Shaping a minibinder for a PadR family regulator

How does a small protein grip a surface that is greasy in some places and charged in others? Our target, a PadR family transcriptional regulator from Paenibacillus, offers helices bearing leucine, methionine, alanine and aromatic side chains, alongside many acidic residues and a few basic ones. A binder has to cover the nonpolar surface while accommodating those charges.

The target sequence is: MNIQNVILGFLLDGPMTGYDLKGKFDESVSYFFEATFSGIYPALRKMESEGLVIKEVLLQEGKPNKNVFAITDKGRTAFADYLASPVAQSVQRSDLLLRIFFGSHCSEEQIVKWLTQEQARLQDGLAHLLAMQEALLKDPETDPFRLKTLSFGMEQLRLSLQWIDNELSNHPQGDNRHDR

We start from this 67-residue minibinder: SGDDMLFFWYQLLRMSDEELIEFSRRMVRKYRRRIANGEGSLERNERRLAVAEEMLEGFQAIARAKQ

Co-folded model of the target and the binder:
């Protein structure tokens, strides 16, 4: 659900600095996950205030001191409770589907333009996910569970493209209404 | 939204070719620096560098195909 659960998951393997945790995000979770995070240190501070982690300052020879974070028993319990809880229902929002929902107020030409635009966007996205997958498979130690989440995204895009392709072949000119 | 953080592939869909290329370049620089500085496992860093280089080439090829 949030970055706290990811941090707790990494700290199960032992104490880490914030720098180590950034490295774990890069090495273990996703190469791109870091690009969307700016909040590792704010999250660690909040987790410390909630007793989920403890901080120890380590003196370093010839370098700035480092804060090392270790998971507490409360943090271990919080992570175990998270894993034992029911998987939360995802809320998925689609501007395309909202517009189609009101399609009786729209021209068929407009709907076809939206579908064509979305088709191009999803084809591009699938190409990017394929390039990422090919790259990750070059490392035999890539976490297979992380690859499962990527595979899910690729299948979701393929399904959406299949639906859009079907809709476009049913409504290319508006008078070819033999869909089903 | 915070729920989207659990689907890292979703974040890839938000990035342009240029952003993906630059991200890949940053990762190449990162692992080259770690290798040069003797940080962590050499073998692991070399594997990570190879992945970053493949990402860079793949995203560059996708961008070139659009020109």
């Amino acid at each position: 659900m949030n970055i706290q659960n990811v941090i707790l998951g990494f700290l199960l393997d032992g104490p880490m600095t914030g720098y180590d945790l950034k490295g774990k995000f890069d090495e273990s979770v996703s190469y791109f996950f870091e690009a969307t995070f700016s909040g590792i240190y704010p999250a660690l501070r909040k987790m410390e205030s909630e007793g989920l982690v403890i901080k120890e300052v380590l003196l370093q020879e010839g370098k700035p001191n480092k804060n090392v974070f270790a998971i507490t028993d409360k943090g271990r319990t919080a992570f175990a409770d998270y894993l034992a809880s029911p998987v939360a229902q995802s809320v998925q929002r689609s501007d395309l589907l909202l517009r189609i929902f009101f399609g009786s107020h729209c021209s068929e030409e407009q709907i076809v333009k939206w579908l064509t635009q979305e088709q191009a966007r999803l084809q591009d996205g699938l190409a990017h996910l394929l390039a990422m997958q090919e790259a990750l498979l070059k490392d035999p130690e890539t976490d297979p569970f992380r690859l499962k989440t990527l595979s899910f995204g690729m299948e979701q895009l393929r399904l959406s493209l299949q639906w859009i392709d079907n809709e476009l072949s049913n409504h290319p000119q508006g008078d070819n209404r033999h869909d089903r | 939204s915070g729920d989207d953080m659990l689907f890292f592939w979703y974040q890839l869909l938000r990035m342009s070719d240029e952003e993906l290329i630059e991200f890949s370049r940053r990762m190449v620089r990162k692992y080259r620096r770690r290798i040069a500085n003797g940080e962590g496992s050499l073998e692991r860093n070399e594997r990570r560098l190879a992945v970053a280089e493949e990402m860079l080439e793949g995203f560059q090829a996708i961008a070139r195909a659009k020109q």

Every structure here, and every rise or fall in binding, comes from computation and has not been checked by experiment. Mutations are always in the binder, and each mutant is compared with the parent sequence, the best design up to that point.

With W9L/K30N/V51M/F59T, computed binding goes down sharply. In the parent, Trp9 lies against target Leu129, Leu150, Phe152, Gly153 and Gln156, Val51 meets target Ala135, Leu136 and Asp139, and Phe59 covers target His128 and Ala131. Binder Lys30 is marginal. The mutant cannot be placed reliably, so the loss of two aromatic rings is only a plausible cause.

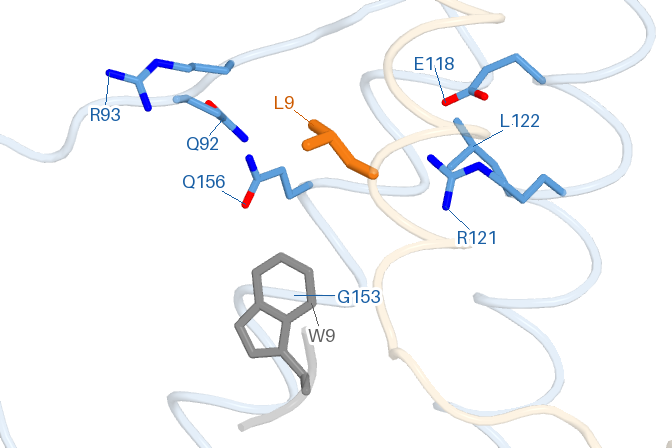
W9L laid onto the parent pose, with the old side chain gray, the new one orange, and target residues, including Gly153 and Gln156, blue. The close-ups each come from a single predicted structure, whose polar contacts are dashed; the text goes by what most predictions agree on, which may be fewer bonds.

Y31R/R44Y/R47I/I62V is far inferior by the score. The parent's Arg44 pairs with target Glu27, and its Arg47 with target Asp139 and Glu141. Binder Ile62 rests on target Ala127 and His128, while binder Tyr31 only grazes the target. No dependable pose emerges, but removing two partners for acidic residues may be costly.

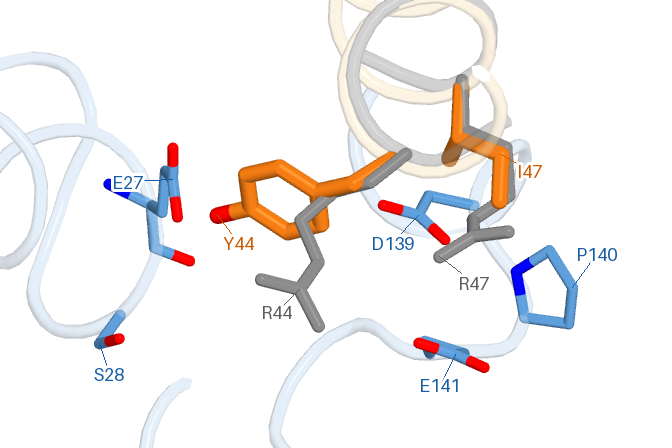
R47I and R44Y laid onto the parent pose, with target Glu27, Asp139 and Glu141.

S1W/D3E/L6P/M15A leaves computed binding about level, and we keep the parent. In a shifted pose, the new Pro6 touches target Met1, Val6 and Tyr31 and makes a backbone hydrogen bond to target Ser30. Binder Ala15 still meets target Phe32, and binder positions 1 and 3 contribute little contact. Binder Arg48 loses its salt bridge to target Asp139, so gains and losses may cancel.

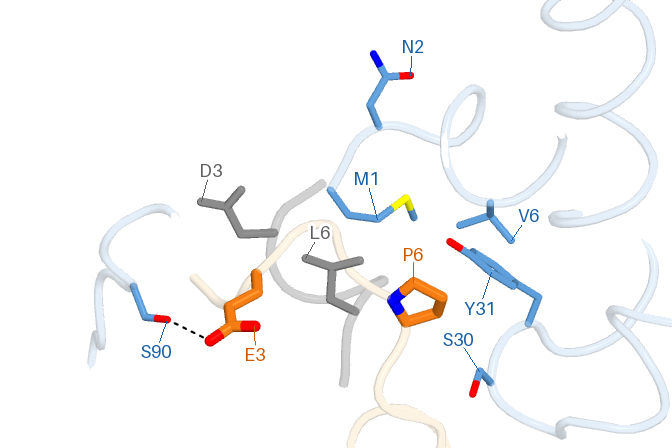
L6P and D3E, with target Met1, Val6, Ser30 and Tyr31.

For F8L/M27I/M55Q/F59Y, computed binding goes down steeply. The parent's Phe8 sits against target Ser30, Phe33 and Thr149, and its Met55 against target Met132 and Ala135, while its Met27 has no lasting contact. Added polarity at binder positions 55 and 59 may suit that largely nonpolar face poorly, though there is no trustworthy pose to check.

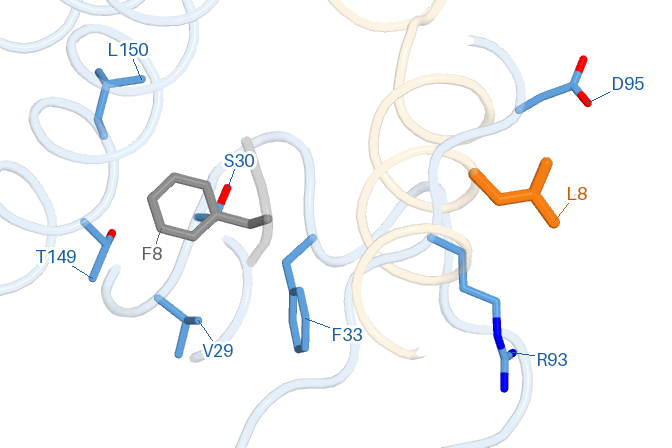
F8L laid onto the parent pose, with target Ser30, Phe33 and Thr149.

By the score, L13V/E54A/M55K/F59H is greatly inferior. In the parent, Leu13 reaches target Gly125 and Leu157, and Glu54 forms a salt bridge with target Lys138. The mutant's placement is uncertain. A lysine facing target Met132 could be expensive to bury, but we cannot separate the four mutations.

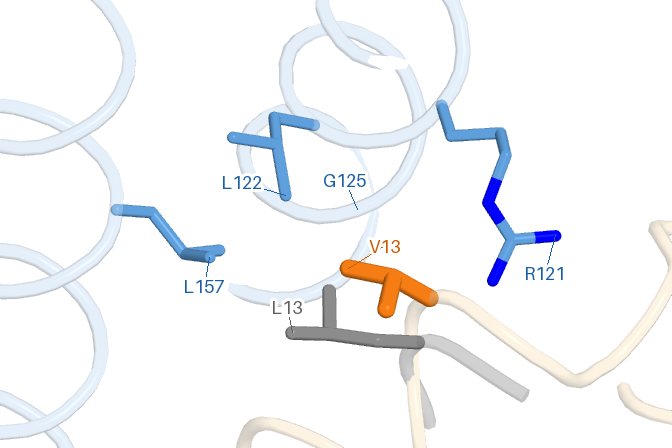
L13V, with target Gly125 and Leu157.

D3W/M5I/F23Y/V51Y sends computed binding far down. The parent's Asp3 and Met5 hardly engage the target, whereas its Phe23 leans on target Tyr31. A tyrosine replacing the compact binder Val51 might crowd target Ala135 and Leu136, although without a reliable complex this remains conjecture.

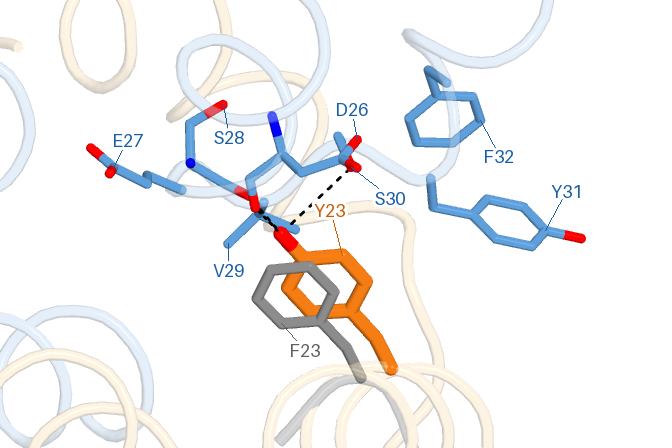
F23Y, with target Glu27, Tyr31 and Phe32.

D3E alone makes no appreciable difference to the score and is not kept. The binder gives up a faint touch on target Met1 and shifts, parting its Phe8 from target Thr149 and breaking its Arg48 salt bridge. Those contacts seem dispensable in this setting.

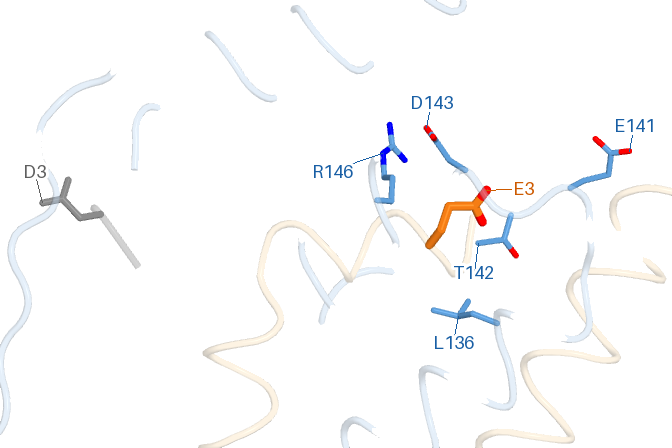
D3E with the parent laid onto the new pose, showing target Glu141, Asp143 and Arg146.

With F7L/Y10Q/Q11A/E54A, computed binding goes up, and this mutant becomes the parent sequence. Its Leu7 and Ala11 only brush the target, and its Gln10 makes no persistent contact. Binder Ala54 stays against target Ala135 and Lys138 without the old salt bridge. The pose moves, so that binder Phe8 trades target Thr149 for Arg146 and binder Met15 gains target Phe33. These contacts do not single out a responsible mutation.

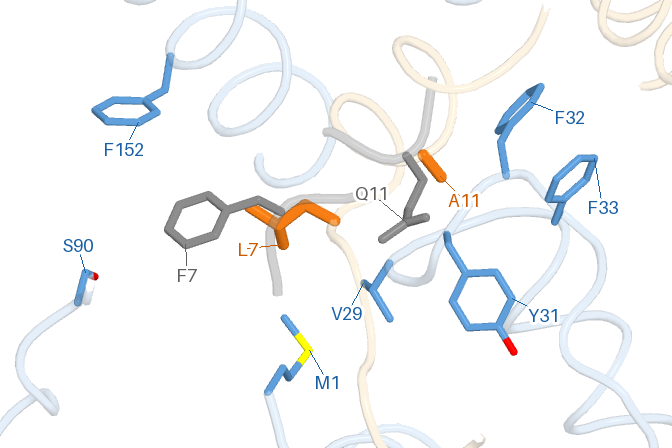
Q11A and F7L, with target Met1, Phe32 and Phe33.

L6P/D17V/V51A/G58Y proves far inferior by the score. The parent's Asp17 hydrogen bonds to target His128, despite lying near the like-charged target Asp124, and its Leu6 and Gly58 make glancing contacts. Losing that bond, trimming binder Val51 or forcing a tyrosine toward target Ala131 could each hurt, and no credible pose settles the matter.

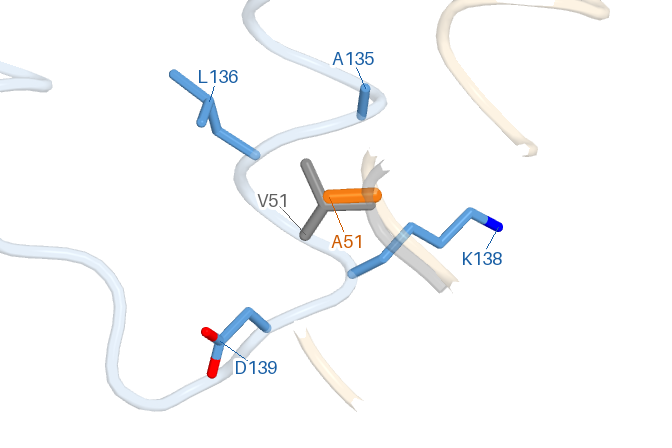
V51A laid onto the parent pose, with target Ala135, Leu136, Lys138 and Asp139.

W9S brings computed binding down. The parent's indole spans target Leu129, Thr149, Leu150, Phe152 and Gly153 and hydrogen bonds to the Thr149 backbone. Serine retains only Leu129 and Gly153 among these partners, suggesting that this patch needs a broad nonpolar side chain.

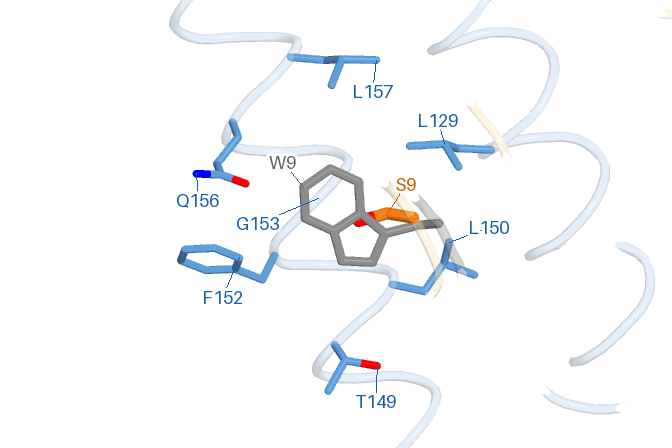
W9S, with target Leu129, Thr149, Leu150, Phe152 and Gly153.

A54E, which restores the starting residue, is inferior by the score. The glutamate still lies on target Ala135 and Lys138, but it forms no salt bridge here and sits near target Glu134. Repulsion is a reasonable explanation, and the result suggests that alanine contributes to the parent's advantage.

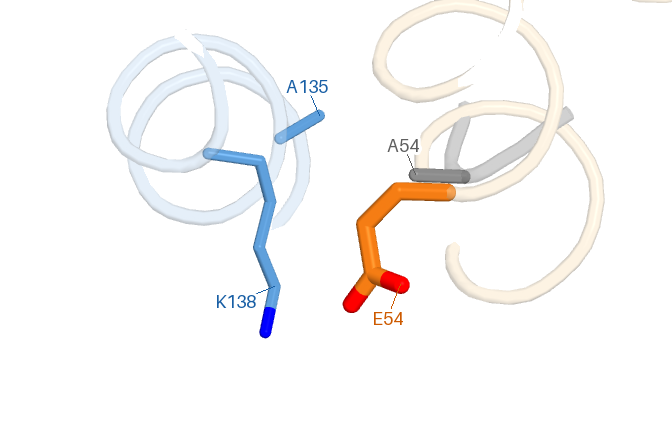
A54E, with target Ala135 and Lys138.

After K30R, computed binding is essentially unchanged, and the parent stays. The arginine forms a salt bridge with target Glu27, where lysine had no regular partner. Perhaps the pairing only just repays the cost of drawing both charges away from water.

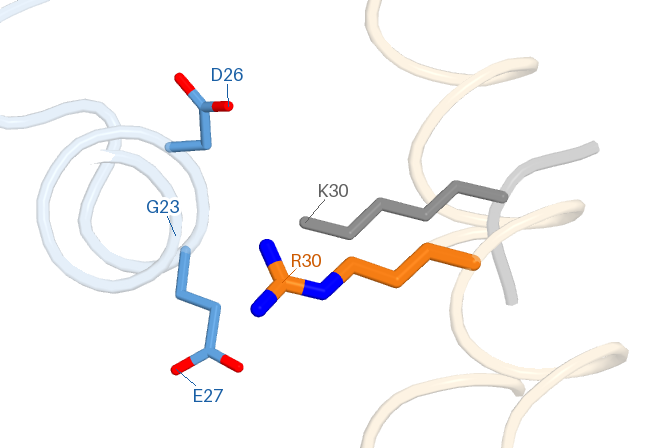
K30R, with target Gly23, Asp26 and Glu27.

F8S is superior by the score and is carried forward. The phenylalanine lay against target Leu136, Arg146 and Leu150. In a shifted pose, serine instead nestles against target Ser28, hydrogen bonds to its backbone, and makes a backbone-to-backbone hydrogen bond with target Glu27. Binder Leu6 takes over target Leu136 and Arg146, and binder Leu7 meets target Glu27, although binder Trp9 loses its hydrogen bond and binder Leu13 some packing. The small polar residue apparently lets the loop reseat while a neighbor covers the vacated surface.

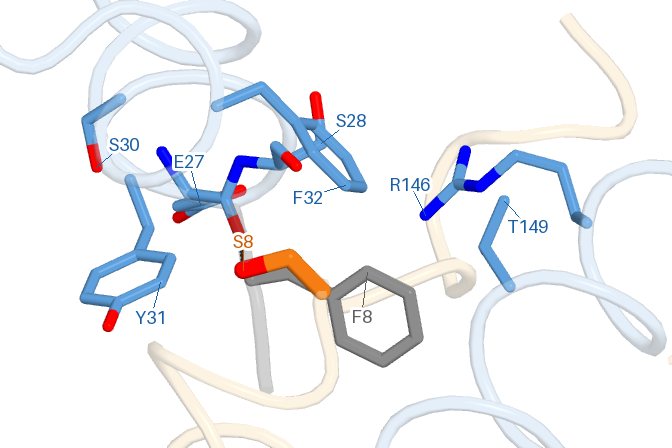
F8S, with target Glu27, Ser28 and Arg146.

Under L6E/R48H/A54N/I62G, computed binding goes down a long way. These mutations put a charge where binder Leu6 meets target Leu136, remove an arginine paired with target Asp139, make binder position 54 polar, and strip away the side chain lying on target Ala127 and His128. Any of them could matter, and the mutant has no well-defined pose.

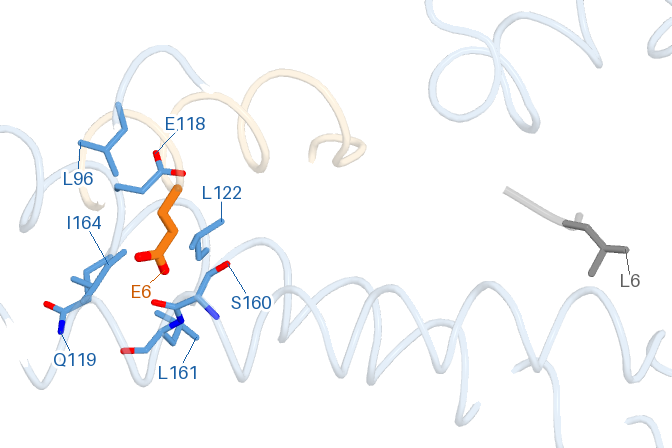
L6E laid onto the parent pose, with target Leu96, Glu118 and Leu122.

W9T comes out greatly inferior by the score. The parent's tryptophan covers target Leu129, Leu150, Gly153 and Gln156, and with threonine the binder cannot be positioned with confidence. As with serine, a short hydroxyl-bearing side chain seems unable to stand in for the large ring.

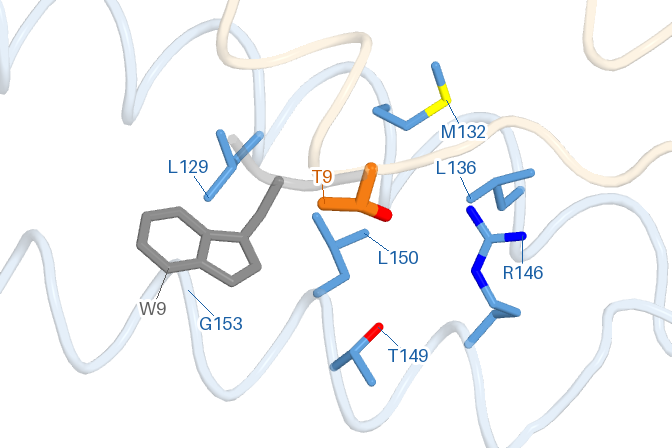
W9T laid onto the parent pose, with target Leu129, Leu150 and Gly153.

S8R takes computed binding down sharply. Arginine only skims target Val29 and Phe32, and the hydrogen bonds to target Glu27 and Ser28 disappear. As the pose shifts, binder Leu6 and Leu7 lose the packing they gained with serine, though binder Trp9 recovers its hydrogen bond. Since phenylalanine is also inferior to serine, small size probably matters to this loop arrangement.

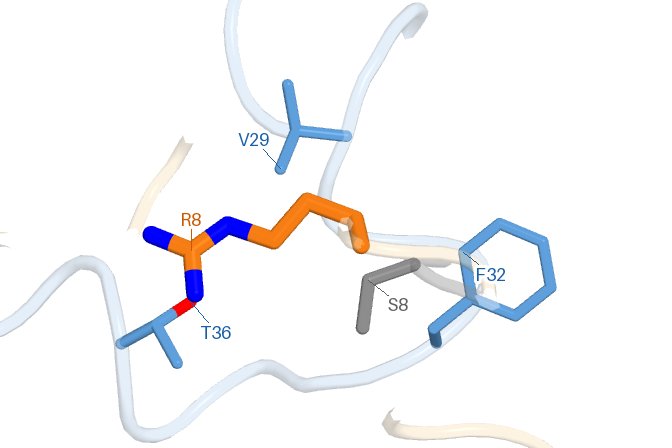
S8R with the parent laid onto the new pose, showing target Val29, Phe32 and Thr36.

With L6V, computed binding holds about steady, so leucine stays. Valine reaches the same target residues, Leu136 and Arg146, and binder Leu12 adds packing on target His128. Either branched nonpolar side chain appears adequate.

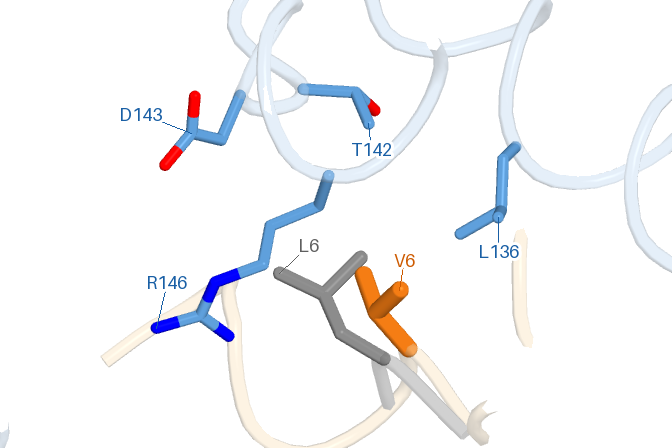
L6V, with target Leu136 and Arg146.

The best design overall carries F7L/F8S/Y10Q/Q11A/E54A. It is far superior to the start by the score, and its interface is predicted with confidence. Its sequence is: SGDDMLLSWQALLRMSDEELIEFSRRMVRKYRRRIANGEGSLERNERRLAVAEAMLEGFQAIARAKQ

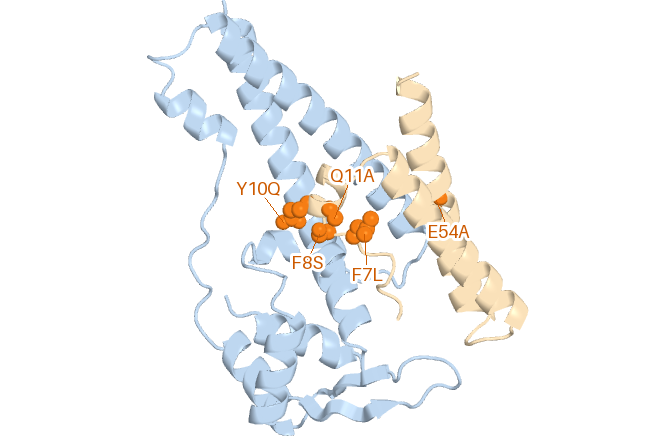
The whole final complex, with the target pale blue, the binder pale orange, and side chains that differ from the start as orange spheres.

So what does this target want? The predictions favor a large aromatic residue at binder position 9, where tryptophan covers target Leu129, Leu150 and Gly153. They favor a small hydrogen-bonding serine at position 8, beside target Glu27 and Ser28, and alanine over glutamate at position 54, near target Glu134. Binder position 6 accepts leucine or valine against target Leu136 and Arg146. Single mutations support each of these preferences.

Less directly, because these positions change only in groups, the predictions favor keeping the binder's nonpolar Val51, Met55, Phe59 and Ile62 along the target helix from Ala127 to Leu136, its Leu13 on target Leu157, and its Arg47 and Arg48 by the acidic loop holding target Asp139 and Glu141. They argue against shrinking binder position 9, putting bulk at position 8 or placing an acid at position 54, and, more tentatively, against making the binder's nonpolar face polar.